The target is gamma-butyrobetaine dioxygenase.

Target sequence: MTGPDLPTSADRARPLVITKSDPSRLSIEWADGHRSEFSARRLRDLCPCARCVDELTGRPIHDPTSTAADIETARVALVGHYALSIGFTDGHSTGIYPFVMLRERGSVAGSEGAAPSA

Starting minibinder sequence: SIREELEYIFDLLELAEEKLKKLKSAKIAEIIHDILEEVYYLMESVKKENLSEEEKRMLYEAEYIYYELGGRFAMVAVKKGYIEVLLSRNQ

Predicted complex (target, then binder):
Amino acid sequence: MTGPDLPTSADRARPLVITKSDPSRLSIEWADGHRSEFSARRLRDLCPCARCVDELTGRPIHDPTSTAADIETARVALVGHYALSIGFTDGHSTGIYPFVMLRERGSVAGSEGAAPSA
Amino acid sequence: SIREELEYIFDLLELAEEKLKKLKSAKIAEIIHDILEEVYYLMESVKKENLSEEEKRMLYEAEYIYYELGGRFAMVAVKKGYIEVLLSRNQ
């Protein structure tokens, strides 16, 4: 746990609706009413797996400029009730995306400067 | 009682975290997964009850820990090569 007071509600990371309206986009509606939207490209560039992020230093291994312009998600599946497994049309399939991460990155990656608390 | 169920949920979450620190095999990964599934369904069961304000706070804290710990478990399992265990049992 990063800190006892940062998260004030589990509803921030509890998905109600996960929508894949087309292979290049993914939307999540959270229980607190917030909505996150991700392109397949952004998901590929955010991949936290050990092939994409150096586990020792935390630095990116994956180069976003190498991601195909037409990349799509090929598969999206739940892992327990706390994460998504996402595979891509470039053959990369080792990405596990915790909902806590998806909520946090959605808030950073284009929200109107929303604070961590709701 | 609801309080006893919430305390049990926290005990399970603590146990899962302890096992995550020592994750060295696919069998331990299966155990962690099973604990977290039990926690999930216990929390869903508690949500259906008429909760006091203190019990609501306990449930919210338990849910936060569940999602945070589950996320950490999933990422560690990927790094250690146990991802097939998670995917096969999730289906």
């Amino acid at each position: 746990m990063t800190g006892p007071d940062l998260p004030t509600s589990a509803d921030r990371a509890r998905p109600l609706v996960i929508t894949k309206s087309d292979p290049s986009r993914l939307s999540i509606e959270w229980a607190d009413g917030h909505r996150s939207e991700f392109s397949a490209r952004r998901l590929r560039d955010l991949c936290p797996c050990a092939r994409c992020v150096d586990e020792l230093t935390g630095r990116p291994i994956h180069d976003p400029t190498s991601t195909a312009a037409d990349i799509e998600t090929a598969r999206v599946a739940l892992v327990g009730h706390y994460a998504l497994s996402i595979g891509f049309t470039d053959g990369h399939s080792t990405g596990i995306y915790p909902f806590v991460m998806l909520r946090e990155r959605g808030s950073v990656a284009g929200s109107e400067g929303a604070a961590p608390s709701a | 009682s609801i309080r006893e169920e919430l305390e049990y949920i926290f005990d399970l979450l603590e146990l899962a975290e302890e096992k995550l620190k020592k994750l060295k095999s696919a069998k331990i990964a299966e155990i962690i997964h099973d604990i977290l599934e039990e926690v999930y369904y216990l929390m869903e069961s508690v949500k259906k009850e008429n909760l006091s304000e203190e019990e609501k706070r306990m449930l919210y804290e338990a849910e936060y820990i569940y999602y945070e710990l589950g996320g950490r478990f999933a990422m560690v399992a990927v790094k250690k090569g146990y991802i097939e265990v998670l995917l096969s049992r999730n289906q």

Nothing here was measured in a laboratory: all structures and all effects on binding are computed predictions.

Q: What does Gly70→Arg, in the binder's third helix, do to the starting design?

A: The mutation is predicted to be tolerated. Glycine only grazes target Tyr82, whereas arginine lies against target His81 and Tyr82 and hydrogen-bonds to the His81 backbone. However, the binder shifts and its Tyr66 loses a bond to that same backbone, so gains and losses may cancel. The starting design remains the current lead.

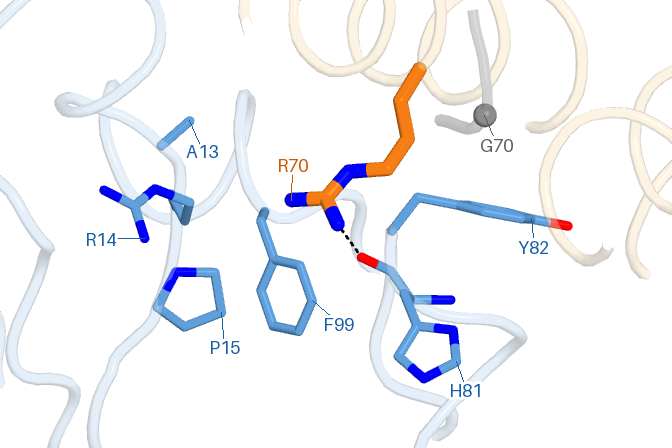
Gly70→Arg near target His81 and Tyr82, with the old side chain gray, the new one orange and target residues blue. Throughout, dashed lines are the polar contacts of just the one model drawn; the discussion ignores those that don't recur across predictions.

Q: How does Lys47→Arg, in the binder's second helix, fare?

A: Predicted affinity rises sharply. Both side chains put a positive charge near target Arg14, but arginine also rests against it, and binder Met75 gains contact with target Ile96. Flat guanidinium groups can stack despite their like charges, which may explain the benefit. This design becomes the current lead.

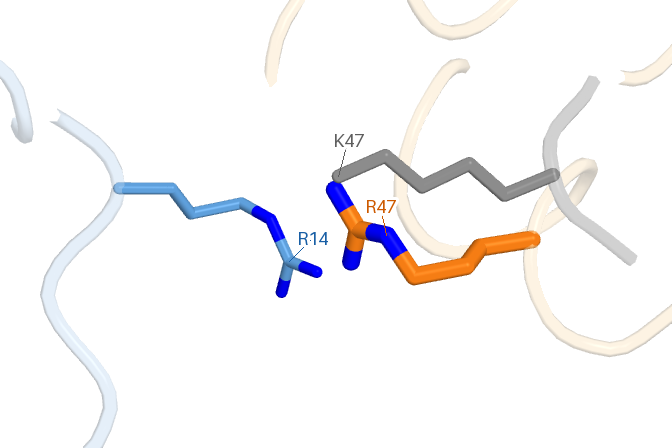
Lys47→Arg beside target Arg14.

Q: What follows from Glu37→Asp, also in the second helix?

A: It is expected to reduce affinity. Glutamate hydrogen-bonds to target His81, and aspartate, one carbon shorter, hardly reaches it. Binder Tyr41, Tyr64 and Tyr67 also lose contact with target His81, Ala10 and Pro15, respectively, so the cost may go beyond the missing bond. Glu37 stays.

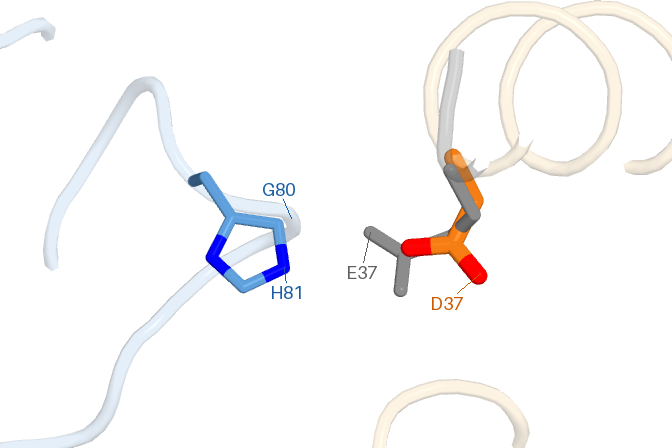
Glu37→Asp with target Gly80 and His81.

Q: What is the effect of Tyr66→Gln + Gly70→Val in the third helix?

A: The pair is predicted to be severely damaging. Binder Tyr66 lies against target His81 and Tyr82, while glutamine makes no lasting contact. Valine does meet Tyr82, but the binder shifts and its Arg47 comes away from target Arg14. Losing the ring and crowding the glycine site could both contribute, and neither mutation is kept.

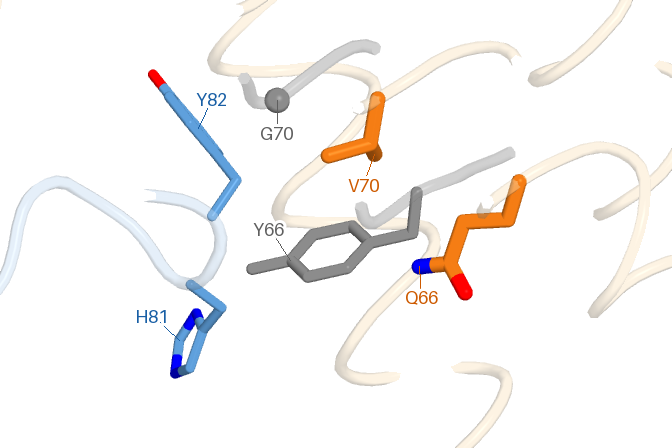
Tyr66→Gln + Gly70→Val with target His81 and Tyr82.

Q: What happens with Tyr64→Asn in the third helix?

A: Predicted affinity is about unchanged. Tyrosine rests on target Ser9 and Ala10, which the smaller asparagine only brushes, and binder Ile83 gains contact with target Val79. The ring seems to contribute little here. The current lead stands.

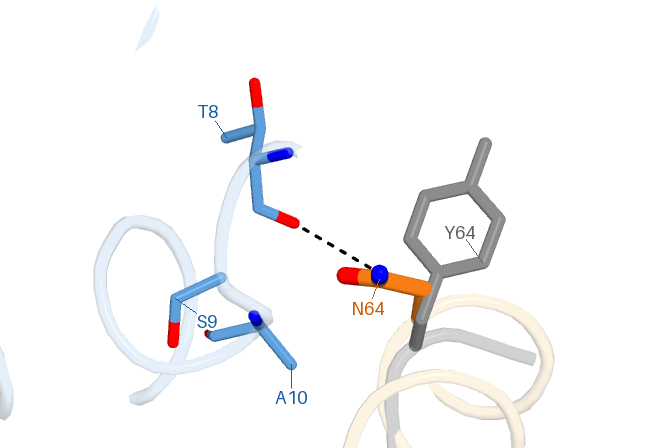
Tyr64→Asn near target Thr8, Ser9 and Ala10.

Q: How does the design respond to Val78→Glu, farther along that helix?

A: It is predicted to bind more tightly. Valine touches target Ile96, and the longer glutamate keeps that contact while extending to target Thr94. Its methylene groups may suit the isoleucine, and its charged tip the more polar surroundings of the threonine. Binder Ala74 and Ile83 also gain contact with target Val79, although binder Tyr41 and Tyr64 lose contacts. Glu78 is carried forward.

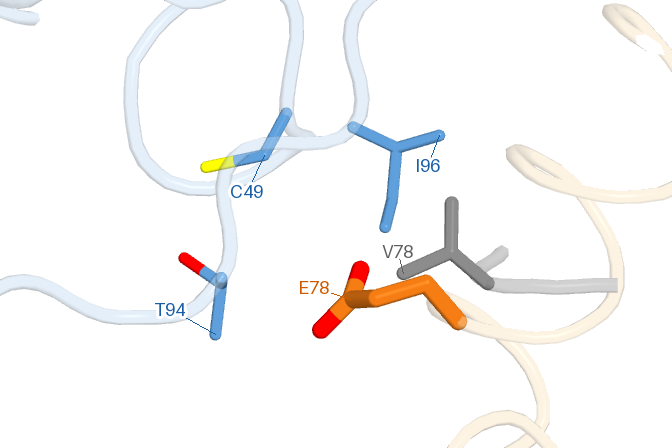
Val78→Glu with target Cys49, Thr94 and Ile96.

Q: What comes of Tyr60→Asn + Tyr64→Glu in the third helix?

A: Together they are expected to enhance affinity. In the current lead, both tyrosines merely skim the target around Ala10. Binder Asn60 hydrogen-bonds to target Thr8 and Ser9 and to the backbone of Ser9 and Ala10, while binder Glu64 bonds to Ser9 and leans on Ala10. Binder Tyr41 also returns to target His81. Smaller polar groups plausibly suit the start of this target helix, where backbone amides tend to be exposed, but the trial cannot divide the credit. Both mutations enter the current lead.

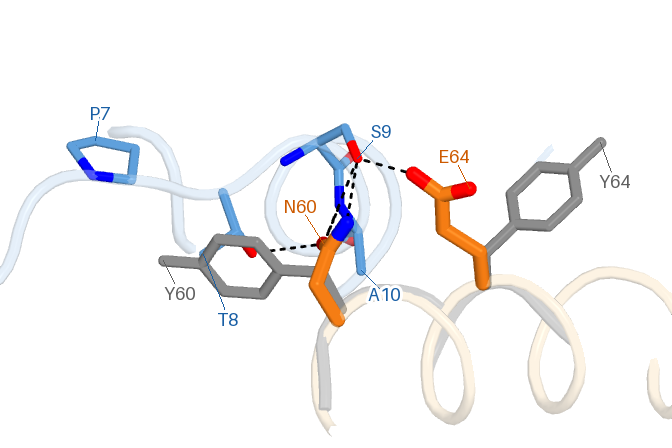
Tyr60→Asn + Tyr64→Glu with target Pro7, Thr8, Ser9 and Ala10.

Q: What does Leu36→Thr do in the second helix?

A: It is predicted to be tolerated. Threonine gives up most of leucine's contact with target Tyr82, and binder Tyr41 and Phe73 lose contacts too, while binder Leu86 meets target Val79. Other binder residues may cover Tyr82 well enough. The current lead keeps Leu36.

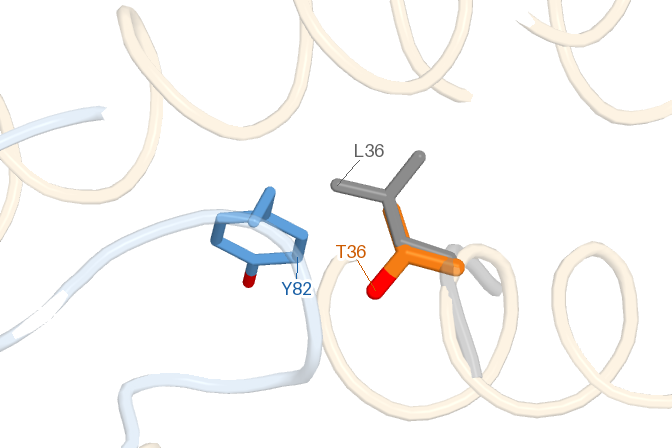
Leu36→Thr beside target Tyr82.

Q: How does Glu63→Ala, in the third helix, affect the design?

A: Predicted affinity holds steady. Glutamate sits near the likewise negative target Asp11; alanine removes that pairing and lightly touches target Ala10. The repulsion may be weak, as it often is where water screens charges. The mutation is not adopted.

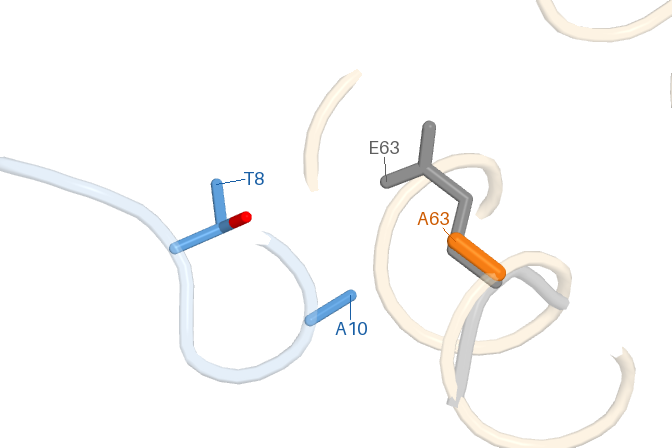
Glu63→Ala near target Thr8 and Ala10.

Q: What about the charge reversal Glu68→Arg in the same helix?

A: It is expected neither to help nor to hurt. Either side chain makes only glancing contact with target Val100, which suggests that this position is too peripheral for its charge to matter. Glu68 remains.

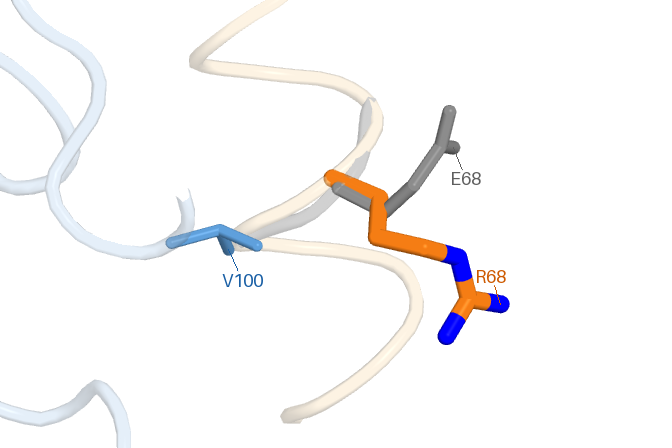
Glu68→Arg beside target Val100.

Q: What is the result of Tyr41→Thr in the second helix?

A: The design is predicted to bind about as tightly as before. Tyrosine lies against target His81, whereas threonine has no consistent partner. That contact has come and gone in earlier trials and appears dispensable. The current lead is unchanged.

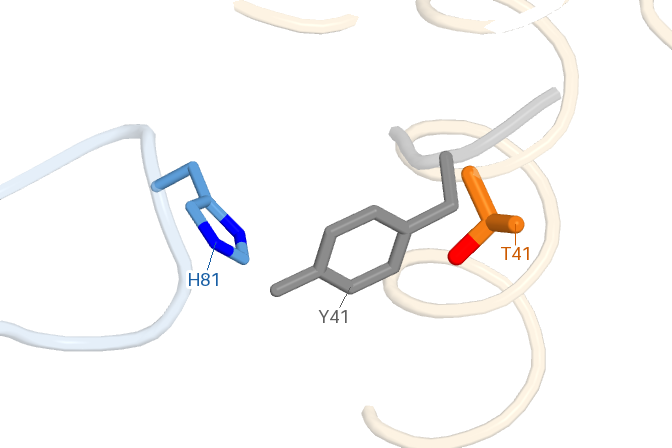
Tyr41→Thr with target His81.

Q: How does Glu37→Asp fare now that the current lead carries Asn60, Glu64 and Glu78?

A: This time it is predicted to be tolerated. The hydrogen bond to target His81 disappears again, but no contacts are lost elsewhere. The newer residues may steady the binder enough to make that bond expendable. Glu37 is retained.

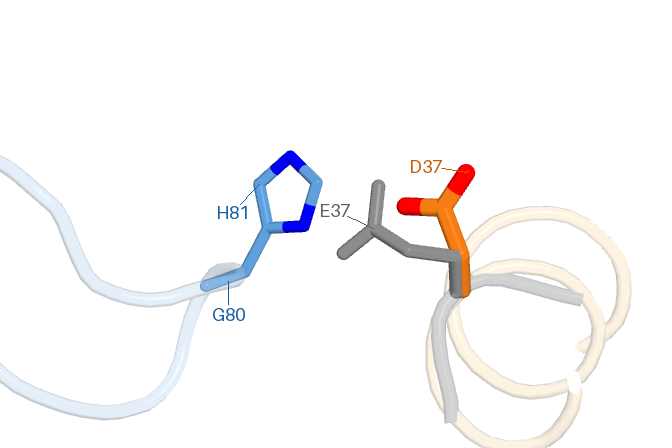
Glu37→Asp near target Gly80 and His81.

Q: What happens with Gly70→Val + Gly71→Val in the third helix?

A: Predicted affinity falls. The glycines scarcely meet the target, whereas both valines touch target Pro98 and binder Val70 also touches target Tyr82. Binder His33 and Glu37 gain contacts, but binder Leu36, Arg47 and Asn60 lose interactions with target Tyr82, Arg14 and Thr8, respectively. Branched side chains may crowd a place where the helix passes close to the target. Both glycines stay.

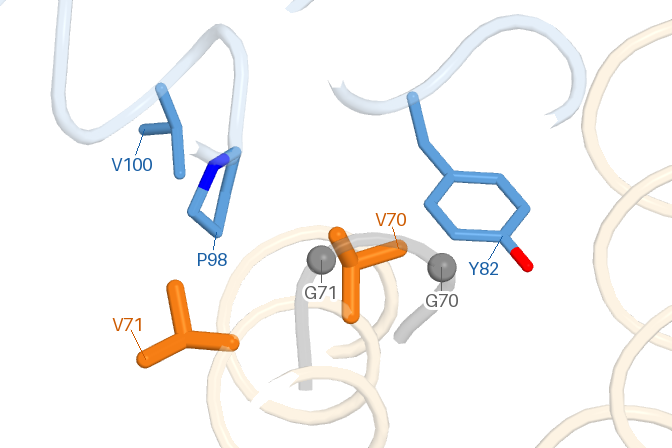
Gly70→Val + Gly71→Val with target Tyr82, Pro98 and Val100.

Q: What does Asn60→Arg + Tyr66→Ile do in that helix?

A: The design is predicted to bind far more weakly. Arginine forfeits asparagine's hydrogen bonds to target Thr8, Ser9 and Ala10. Isoleucine, lacking tyrosine's ring and hydroxyl, loses the bond to the target His81 backbone and most of the contact with His81 and Tyr82. Either loss could account for much of the drop, and the pair is discarded.

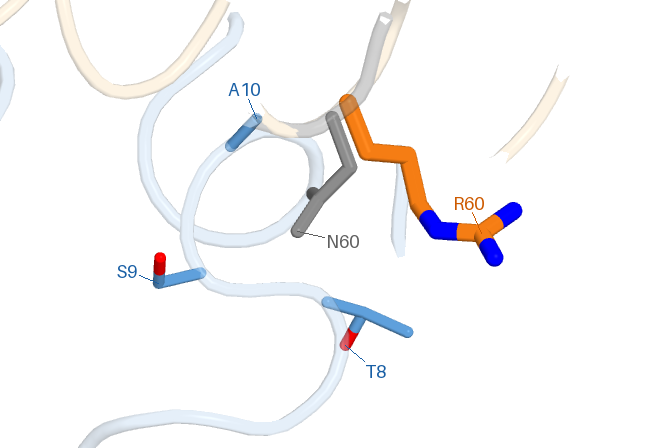
Asn60→Arg with target Thr8, Ser9 and Ala10.

Q: How does Ala74→Val + Glu78→Asp, in the third helix, turn out?

A: The combination is expected to hurt. Valine keeps alanine's contact with target Tyr82 and adds target Ile96, but aspartate largely loses glutamate's hold on target Thr94 and Ile96. Shorter reach is a plausible cause, though valine's poorer fit to helices may also matter. Neither mutation is carried forward.

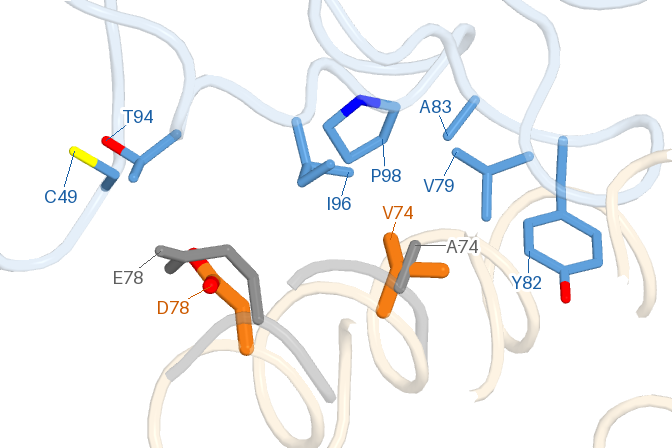
Ala74→Val + Glu78→Asp near target Cys49, Tyr82, Thr94 and Ile96.

Q: What is the effect of Glu64→Trp in the third helix?

A: Predicted affinity stays much the same. Tryptophan trades the hydrogen bond to target Ser9 for one to the target Thr8 backbone and spreads as far as target Arg12, Ala13 and Val100. The bonds of binder Asn60 rearrange, perhaps offsetting the broader coverage. The current lead keeps Glu64.

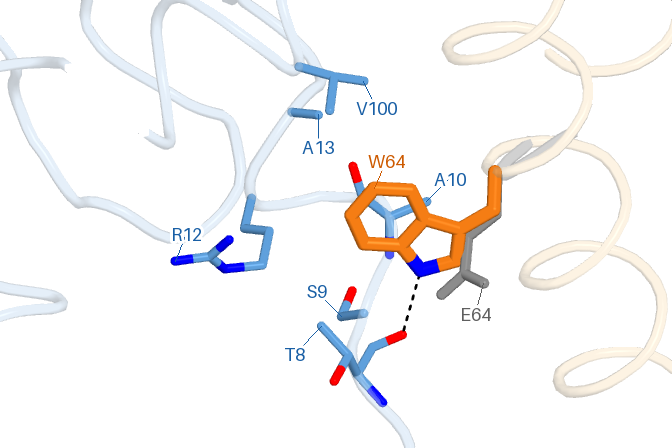
Glu64→Trp with target Thr8, Ser9, Ala10, Arg12, Ala13 and Val100.

Q: What follows from Phe73→Met in the same helix?

A: The swap is predicted to be tolerated. Phenylalanine sits against target Tyr82 and the flexible methionine only grazes it, so this particular aromatic contact seems to add little. The current lead stands.

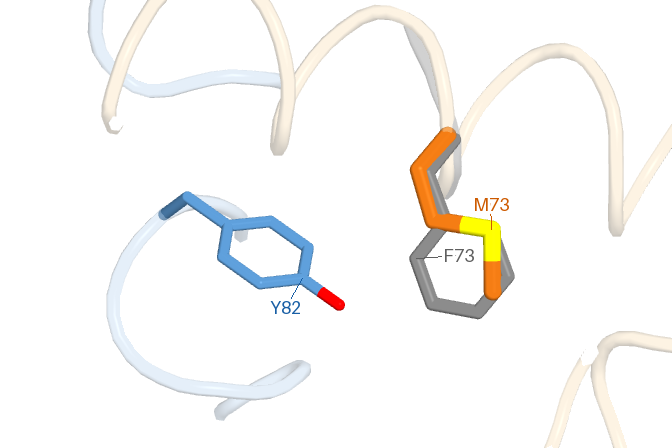
Phe73→Met beside target Tyr82.

Q: How does the neighbouring mutation Ala74→Gly fare?

A: No real change in affinity is expected. Alanine touches target Tyr82, while glycine leaves only faint contact with target Tyr82 and Ile96. The methyl group appears to carry little of the interface. The mutation is not kept.

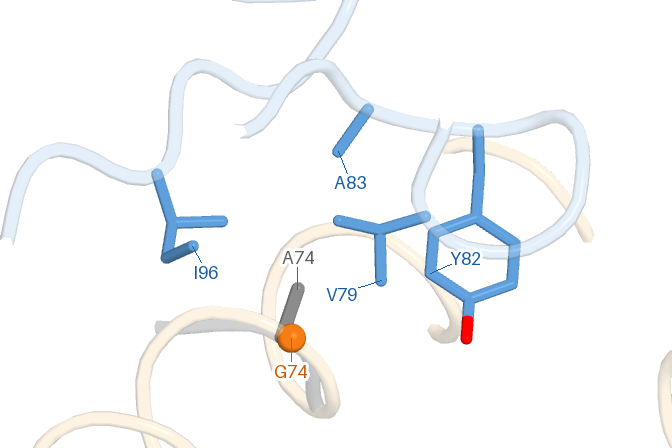
Ala74→Gly near target Val79, Tyr82, Ala83 and Ile96.

Q: What comes of Glu37→Leu + Tyr66→His, spanning the second and third helices?

A: Predicted affinity falls steeply. Leucine cannot make glutamate's hydrogen bond to target His81. The shorter histidine loses tyrosine's bond to the His81 backbone and hardly reaches target Tyr82, and binder Tyr41 also leaves His81. Stripping these interactions from one patch probably explains the drop, though neither mutation is tested alone. Both are set aside.

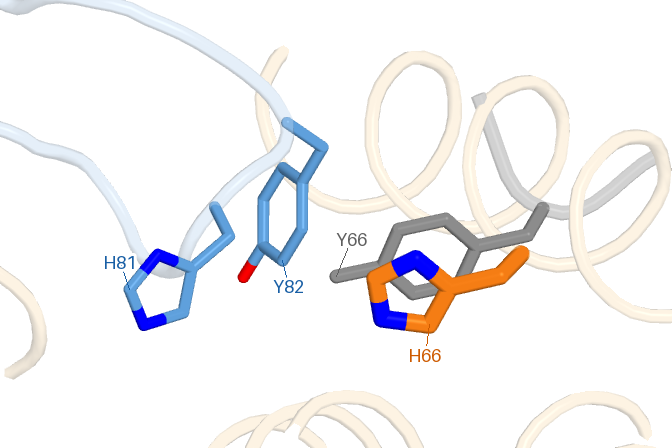
Tyr66→His with target His81 and Tyr82.

The best design overall carries Lys47→Arg + Tyr60→Asn + Tyr64→Glu + Val78→Glu. It is predicted to bind far more tightly than the starting design, and its interface is modelled with confidence.

Final sequence: SIREELEYIFDLLELAEEKLKKLKSAKIAEIIHDILEEVYYLMESVRKENLSEEEKRMLNEAEEIYYELGGRFAMVAEKKGYIEVLLSRNQ

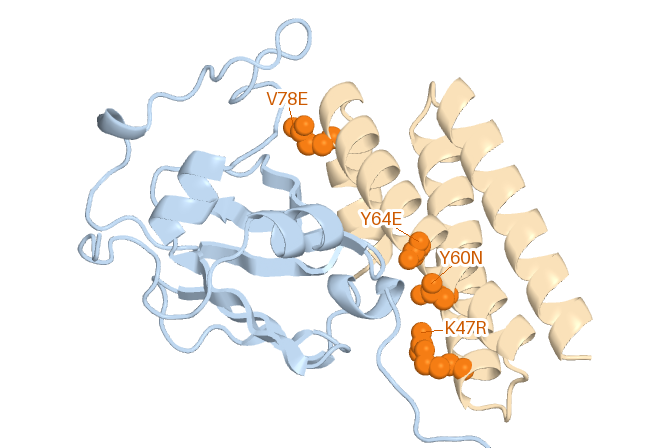
The whole final complex, with the target pale blue, the binder pale orange and side chains that differ from the start as orange spheres.

Against this target, the predictions favor a binder that covers target His81 and Tyr82 and also engages the surrounding patches. Tyrosine at binder position 66 looks central, offering both a ring and a hydrogen bond: every trial replacing it sharply lowers predicted affinity, although each includes a second mutation. The predictions also favor arginine at binder position 47 against target Arg14, a glutamate at 78 long enough to reach target Thr94 and Ile96, and the polar pair Asn60 and Glu64 facing target Thr8 to Ala10. Of that pair, position 64 accepts quite varied side chains.

The single mutations tried at binder positions 36, 41, 63, 68, 73 and 74 leave predicted affinity about level, and the value of binder Glu37 depends on the rest of the design. The combinations to avoid are those that remove binder Tyr66 or Asn60, shorten Glu78 while enlarging Ala74, or put valines at both Gly70 and Gly71, even though arginine alone is tolerated at 70. Added contact is not enough for a predicted gain, especially when it displaces interactions already in place.